The target is an HPt domain-containing protein from Polynucleobacter cosmopolitanus, possibly just one domain of it. The site is a helical surface with a hydrophobic patch and polar edges.

Target sequence: MQTKKLNLSATKNDDGLWDDDRVMSCCLLISKSSYQKIVVDFFEKNHRVDFLITALEDEKSSAILQECHALKGATSMIGLIGFNVLIESIEQSVNRNDFLNKKEMIENLKNILNRSKARFYKDNQSKE

Starting binder, a 79-residue miniprotein: SESKMEQLKRMLQKGLNPRLVKEIIKKLRSMGKSNAAIIKYLQGQIADPGDREEFKKVAGSLSDKELEKVLDEFIKEVQ

Modelled complex:
Amino acid sequence: MQTKKLNLSATKNDDGLWDDDRVMSCCLLISKSSYQKIVVDFFEKNHRVDFLITALEDEKSSAILQECHALKGATSMIGLIGFNVLIESIEQSVNRNDFLNKKEMIENLKNILNRSKARFYKDNQSKE
Amino acid sequence: SESKMEQLKRMLQKGLNPRLVKEIIKKLRSMGKSNAAIIKYLQGQIADPGDREEFKKVAGSLSDKELEKVLDEFIKEVQ
Repeated sequence: MQTKKLNLSATKNDDGLWDDDRVMSCCLLISKSSYQKIVVDFFEKNHRVDFLITALEDEKSSAILQECHALKGATSMIGLIGFNVLIESIEQSVNRNDFLNKKEMIENLKNILNRSKARFYKDNQSKE
Repeated sequence: SESKMEQLKRMLQKGLNPRLVKEIIKKLRSMGKSNAAIIKYLQGQIADPGDREEFKKVAGSLSDKELEKVLDEFIKEVQ
């Protein structure tokens, strides 16, 4: 359970997937409903992760770095911290021209995205 | 080549989350914030330090009227 001083329920999980402070700041600034729509659109309508995966499979360093850069900007703003950290790790490997673990990179991308998505929908769609 | 106004618009679209940026611009305008204040807030949201510095340089080269036009066009172009 969360042990903050407030009597309100807050997120009780810290799995490193979401930056809760960033999420709260966005919701306070533009509303929860607007923030949620933007995140849903990222998960459901964003093709940039697919472009990154294709570029990784082809070992096209320039394309990989371009997609990572765009994804890092987009995901940092919405608080998708776990995914963003993985993107930075991929950038570092590509800058070293190190593709030994590209299959693992791709699997980790899919895994962190799916876990982040699952937590987002669980936290924001719990109703009967 | 590409104008400074087009460069700034591209940076808003590619270095940030454009849908979130659109909602932020709308909100800050409704609060009466100046174009300069909006640009400074968006600059602070850029994660990459190199991108943040480039954004600052490009935005700093534009007049308030040019900044307003960039923000207006960005909002119109982003779904």

The binder meets target L29, I30, I38 and M77 largely through helix 2 and the loop before it, and makes hydrogen bonds to target R22 and H69. Every structure and outcome here is a prediction, with no experimental measurement behind it. Each step makes swaps in the incumbent, the best binder so far, and is compared with it.

## Step 1: Helices 2 and 4

Which direction does predicted affinity move with L20Y, I24Q and D51R? Sharply downward. No reliable pose emerges. In the incumbent, L20 rests on target I30, I38 and M77, I24 on target L29, and D51 hydrogen-bonds to target H69. More polar side chains may suit that greasy patch poorly.

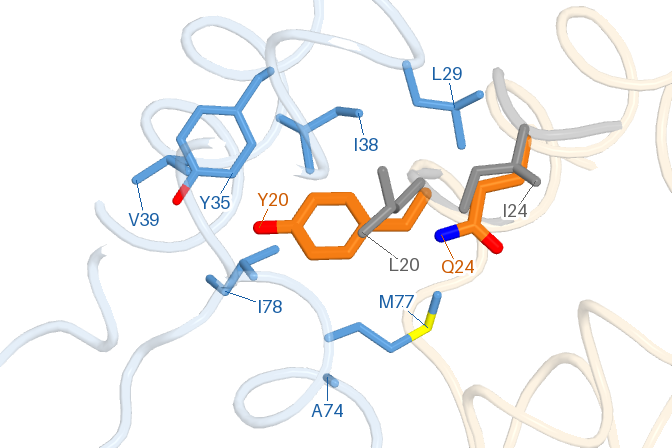
L20Y and I24Q overlaid on the earlier pose near target L29, I38 and M77, with old side chains gray, new ones orange and target residues blue. In every panel, a dashed line is a polar contact in that particular model; some don't hold up in repeat predictions, and the text doesn't count them.

## Step 2: Helix 1 and its loop

How would you describe the impact of S3T, G15F and L16M on binding? Positive, most likely. G15 only grazes target G73, whereas F15 lies against target H69, plausibly adding buried surface. M16 keeps the contact with target M77, and position 3 stays off the interface. All three swaps carry forward.

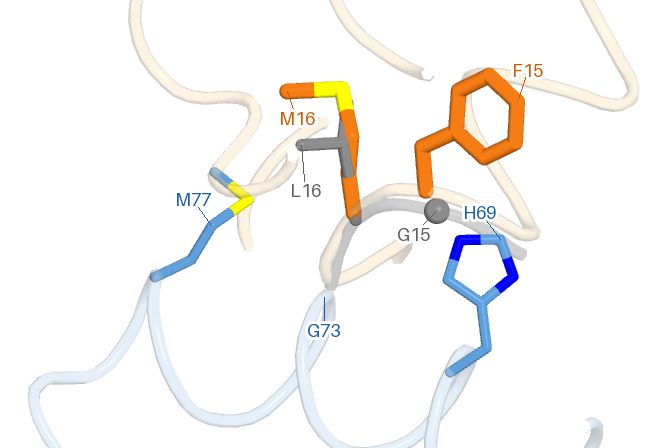
G15F and L16M beside target H69, G73 and M77.

## Step 3: Changing charges

How would binding shift with R19L, I39A and G50K? It would probably strengthen. R19 forms a salt bridge with target D41 but sits near the like-charged target K45. L19 sheds both interactions while still touching target I38 and D41, so relief of repulsion may help. Positions 39 and 50 make no lasting contact. All three join the incumbent.

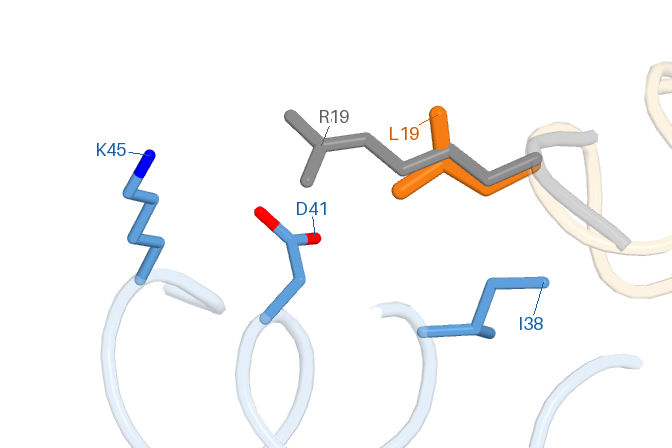
R19L beside target I38, D41 and K45.

## Step 4: A hydroxyl and an alanine

Is the F15Y, L19A, D64E variant predicted to bind less well than the incumbent? No, about as well. Y15 retains the ring contact with target H69. A19 reaches target I38 but no longer D41, a contact that seems dispensable. Position 64, in helix 5, makes none. The incumbent stays.

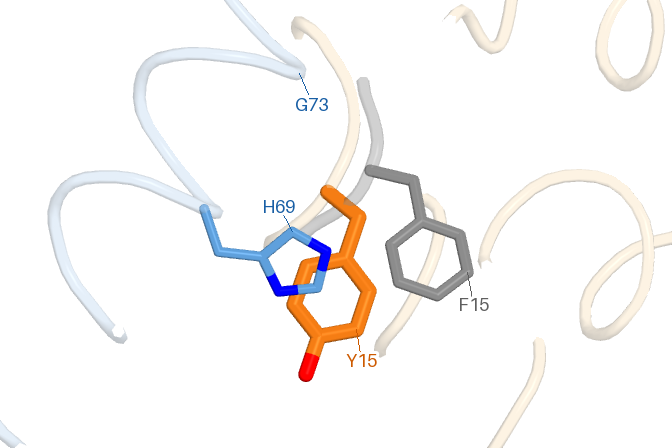
F15Y beside target H69 and G73.

## Step 5: Along helix 2

Do L20Y, E23W and I24M strengthen predicted binding? No, it gets much weaker. The model cannot place this binder with confidence. The original residues cover target L29, I30, I38 and M77, and two large rings may crowd that surface. L20Y is also in step 1, making it a suspect.

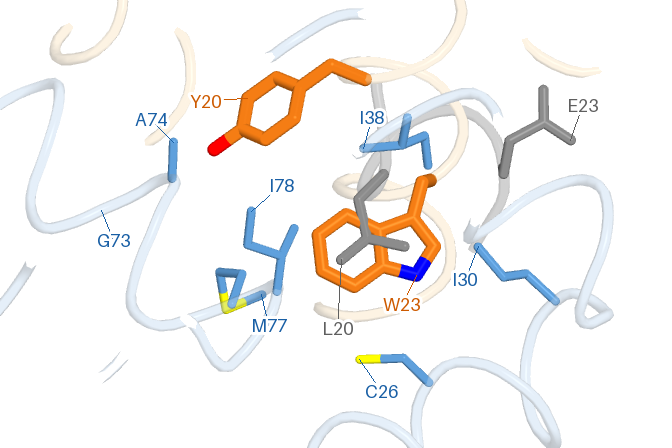
E23W and L20Y with target I30, I38 and M77.

## Step 6: Helices 1, 2 and 4

Where does computed affinity go with K14N, L19A and E54L? Nowhere much. K14 only brushes the target, while N14 hydrogen-bonds to target R48, with no evident net gain. A19 again keeps only target I38, and position 54 has no steady partner. Nothing carries forward.

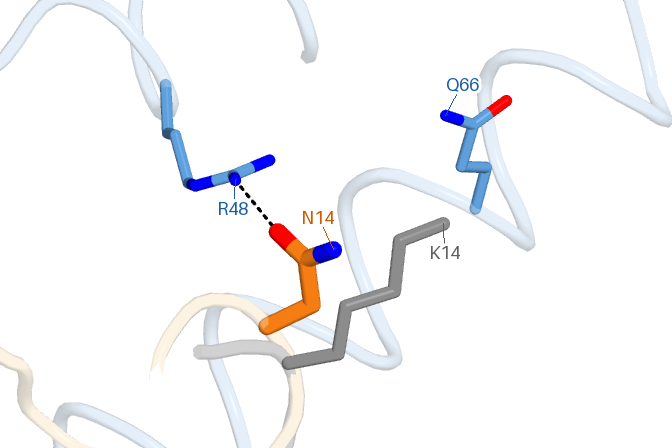
K14N beside target R48 and Q66.

## Step 7: Positions 16, 19 and 28

What impact do M16L, L19Y and L28W have on binding? A strongly negative one, most likely. L16 still meets target M77, Y19 keeps target I38 but loses D41, and position 28 still skims target L29. Elsewhere, binder F15 and D51 lose target H69, and binder K27 loses target L29. The new rings may disturb the binder's seating.

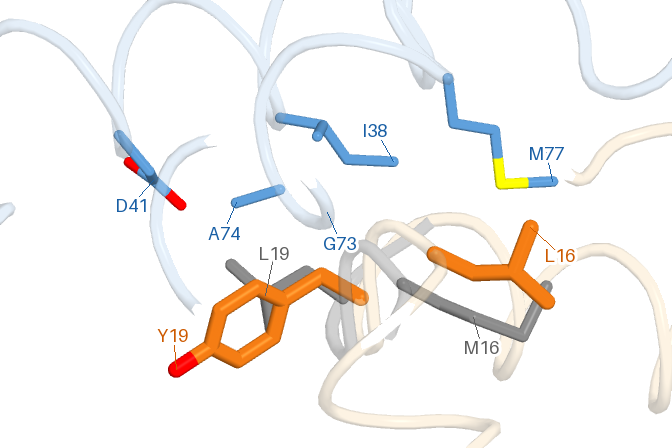
M16L and L19Y beside target I38, D41 and M77.

## Step 8: Helix 1, a loop and helix 4

How would binding shift if the binder took on R10S, I46N and V58I? It would probably strengthen. None of these positions steadily touches the target before or after, so contacts do not explain the gain. An effect on the binder's own fold is possible. This variant becomes the incumbent.

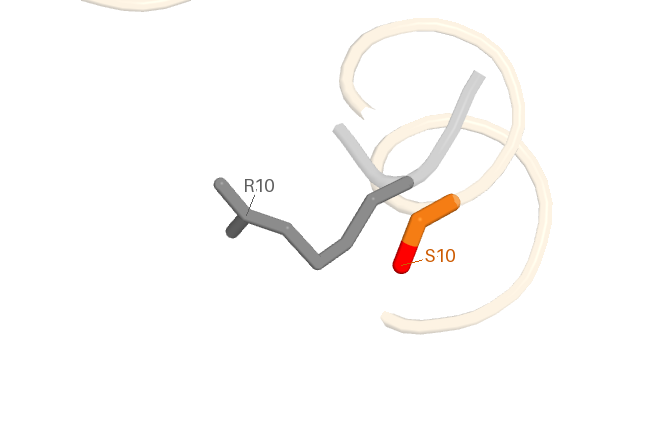
R10S, with no target residue close enough to draw.

## Step 9: Two glutamines

Is the F15Q, M16I, L19Q variant expected to bind less well? Yes, far less well. Its placement is uncertain. Glutamine removes the ring that lies on target H69 and the leucine on target I38. Isoleucine, branched close to the backbone, may fit the loop over target M77 poorly.

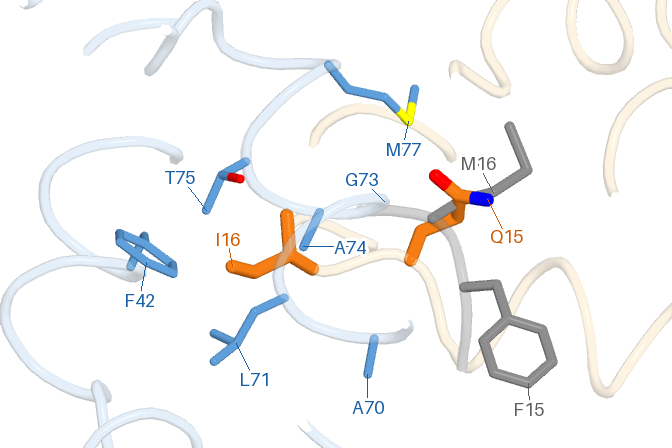
M16I and F15Q overlaid on the earlier pose near target G73, A74 and M77.

## Step 10: Helices 2 and 3

Do L19P, L20Q and Q45N strengthen modelled binding? No, it gets much weaker. No dependable complex results. Proline can distort a helix, Q20 puts an amide where leucine meets three hydrophobic target residues, and N45 may be too short for the hydrogen bond that binder Q45 makes to target R22.

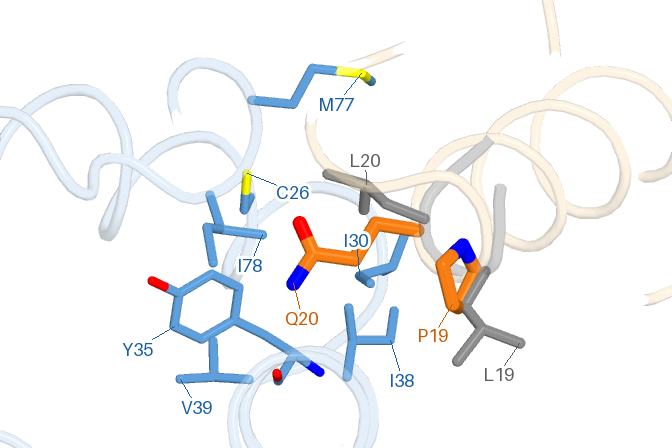
L20Q and L19P overlaid on the earlier pose near target I30, I38 and M77.

## Step 11: Positions 27, 45 and 51

Which way does predicted affinity move with K27R, Q45E and D51F? Steeply downward. R27 adds a hydrogen bond to the backbone of target L29, and E45 turns the bond with target R22 into a salt bridge. However, F51 loses target H69, and binder N17 loses its hydrogen bond to the target A74 backbone. Those losses may outweigh the additions.

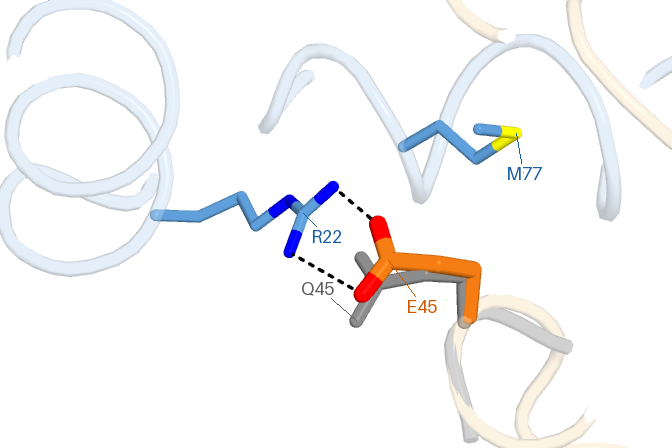
Q45E beside target R22 and M77.

## Step 12: From loop into helix

How would you describe the impact of F15Y, N17L and L19S? Negligible, most likely. Y15 stays on target H69, and S19 only grazes target I38. L17 gives up the hydrogen bond to target A74 and the contact with M77, but nestles against I38 and A74, perhaps compensating. The incumbent stands.

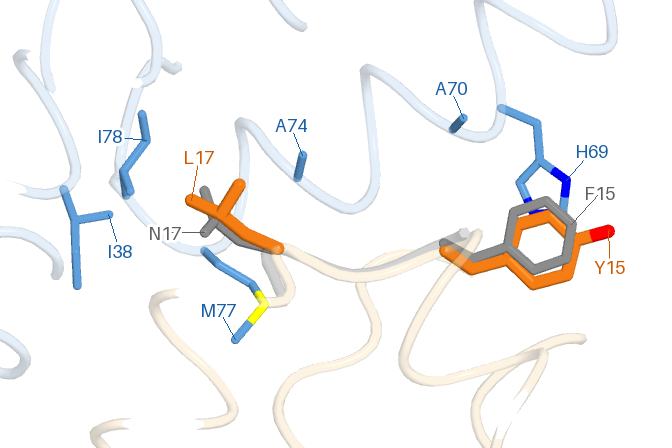
N17L and F15Y beside target I38, H69 and A74.

## Step 13: Positions 16, 17 and 19

How would binding shift with M16I, N17M and L19R? It would likely weaken greatly. No trustworthy pose is found. M17 cannot make asparagine's side-chain hydrogen bond to target A74, and R19 restores a charge that earlier sat near target K45. M16I, at the target M77 contact, recurs from step 9 and may contribute.

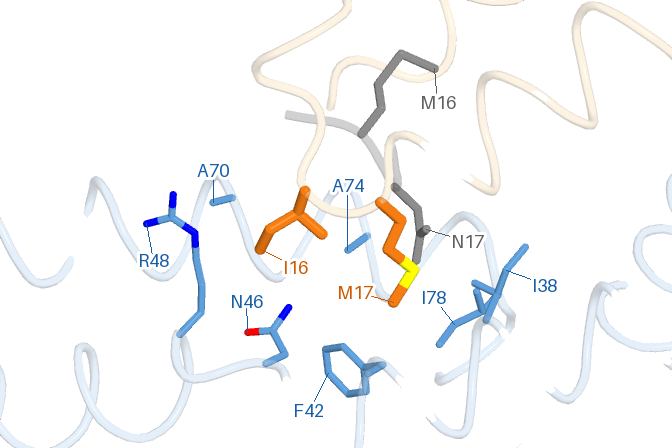
N17M and M16I with target I38, F42 and A74.

## Step 14: Positions 15, 21 and 23

Is the F15M, V21A, E23F variant predicted to bind less well? Yes, by a wide margin. Its pose is unresolved. The swaps remove the ring on target H69, trim the valine on target M77, and replace the glutamate lying across target I30 and I38. Any of these could be responsible.

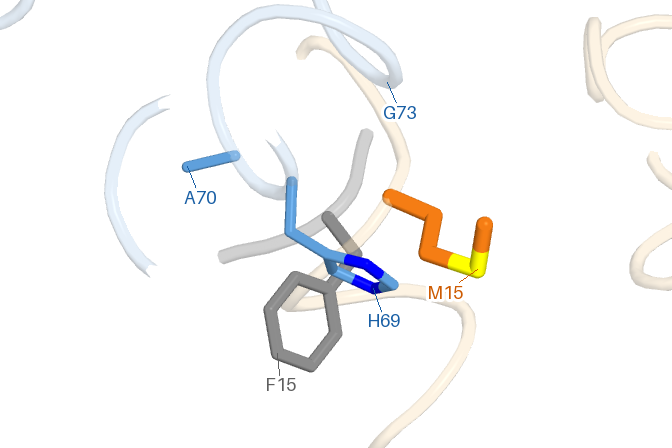
F15M with target H69, A70 and G73.

## Step 15: Smaller side chains

Do F15L, N17S and L19A strengthen computed binding? No, it falls a long way. The binder finds no convincing placement. Since L19A is tolerated in steps 4 and 6, suspicion falls on losing the ring against target H69 or shortening the side chain against target A74 and M77.

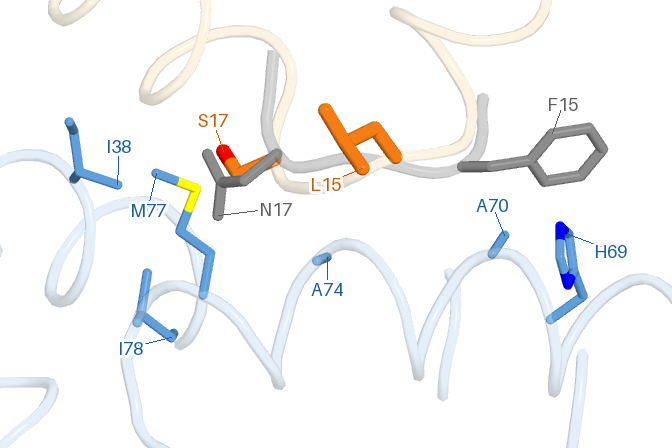
N17S and F15L with target H69, A74 and M77.

## Step 16: Positions 20, 23 and 45

Which direction does predicted affinity take with L20H, E23S and Q45L? Far downward. The model settles on no clear pose. H20 brings a polar ring to the hydrophobic patch, S23 offers less surface to target I30 and I38, and L45 cannot hydrogen-bond to target R22. Their effects cannot be separated.

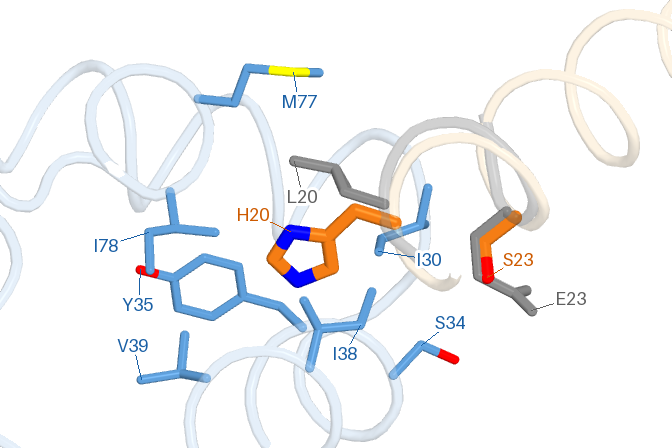
L20H and E23S overlaid on the earlier pose near target I30, I38 and M77.

## Step 17: Three polar side chains

What is the impact of N17H, L20Q and E23R on binding? Very negative, most likely. The binder adopts a different pose. H17 has no steady contact, Q20 hydrogen-bonds to target S93 and the S89 backbone, and R23 leans on target Q92. These contacts seem poor substitutes for covering target I30, I38 and M77.

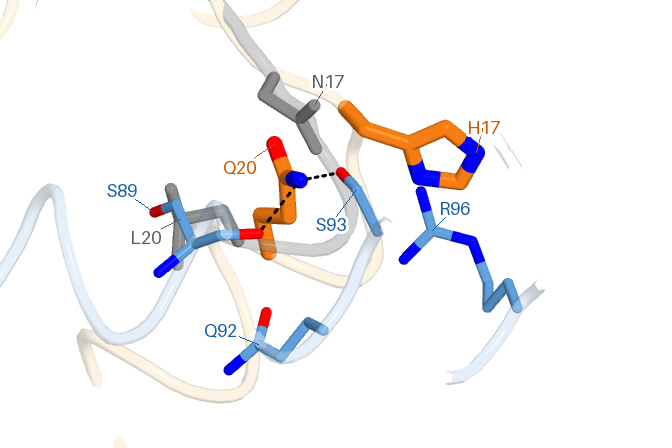
L20Q and N17H, with the old binder overlaid on the new pose, near target S89, Q92 and S93.

## Step 18: Three hydrophobic side chains

How would binding shift with L19F, L20V and A47L? It would likely weaken a great deal. The pose becomes unreliable. V20 is shorter than the leucine spanning target I30, I38 and M77, suggesting that shape matters as well as hydrophobicity. Added bulk at 19, by target I38, or at 47, by target S76, could also interfere.

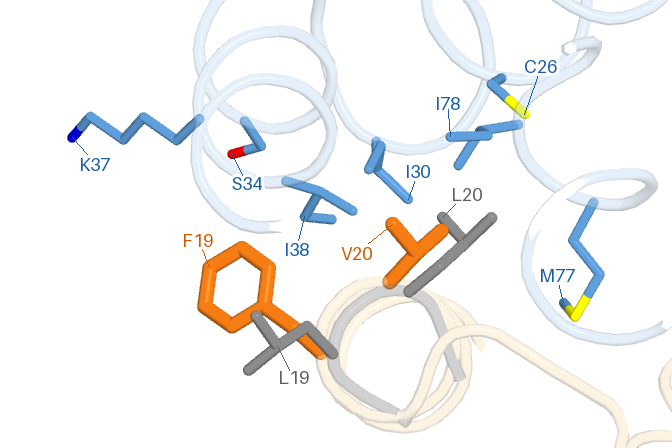
L20V and L19F overlaid on the earlier pose near target I30, I38 and M77.

## Step 19: Positions 14, 27 and 47

Is the K14Y, K27R, A47S variant expected to bind less well? No, about as well. Position 14 remains peripheral, R27 again bonds to the target L29 backbone, and S47 turns a glancing contact with target S76 into a hydrogen bond. The incumbent holds. K27R's tolerance here points toward Q45E or D51F in step 11.

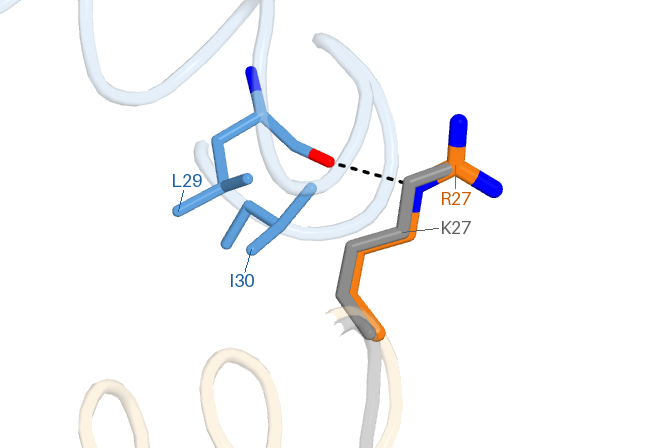
K27R beside target L29 and I30.

## What this target wants

The best design combines the swaps from steps 2, 3 and 8. It is predicted to bind far better than the start, with a confidently modelled interface.

Final sequence: SETKMEQLKSMLQKFMNPLLVKEIIKKLRSMGKSNAAIAKYLQGQNADPKDREEFKKIAGSLSDKELEKVLDEFIKEVQ

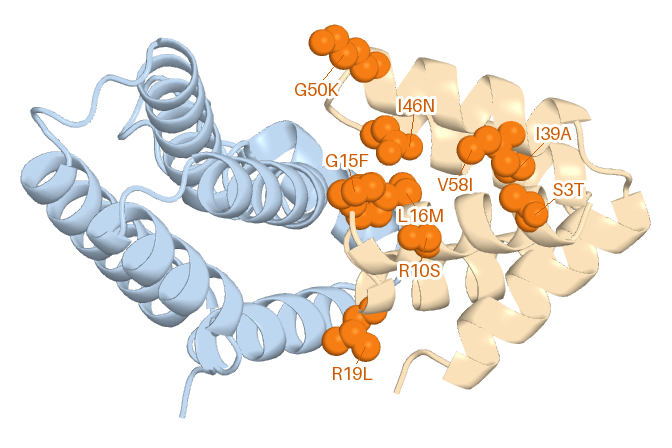
The final complex, with the target pale blue, the binder pale orange and side chains changed from the start as orange spheres.

Because swaps always come in threes, individual preferences are inferences. The predictions favor leucine at binder position 20, against target I30, I38 and M77; every variant replacing it fares much worse. Around it, they favor keeping M16 and V21 on target M77, E23 across target I30 and I38, and I24, K27 and Y41 on target L29.

Binder position 15 appears to want phenylalanine or tyrosine against target H69. Position 17 accepts asparagine or leucine by target A74, and position 19 accepts leucine, alanine or serine by target I38. At the edges, the predictions favor retaining binder Q45 for target R22 and binder D51 for target H69.

They argue against isoleucine at 16, against rings, proline or arginine at 19, and against counting on extra peripheral hydrogen bonds, which bring no clear gain here.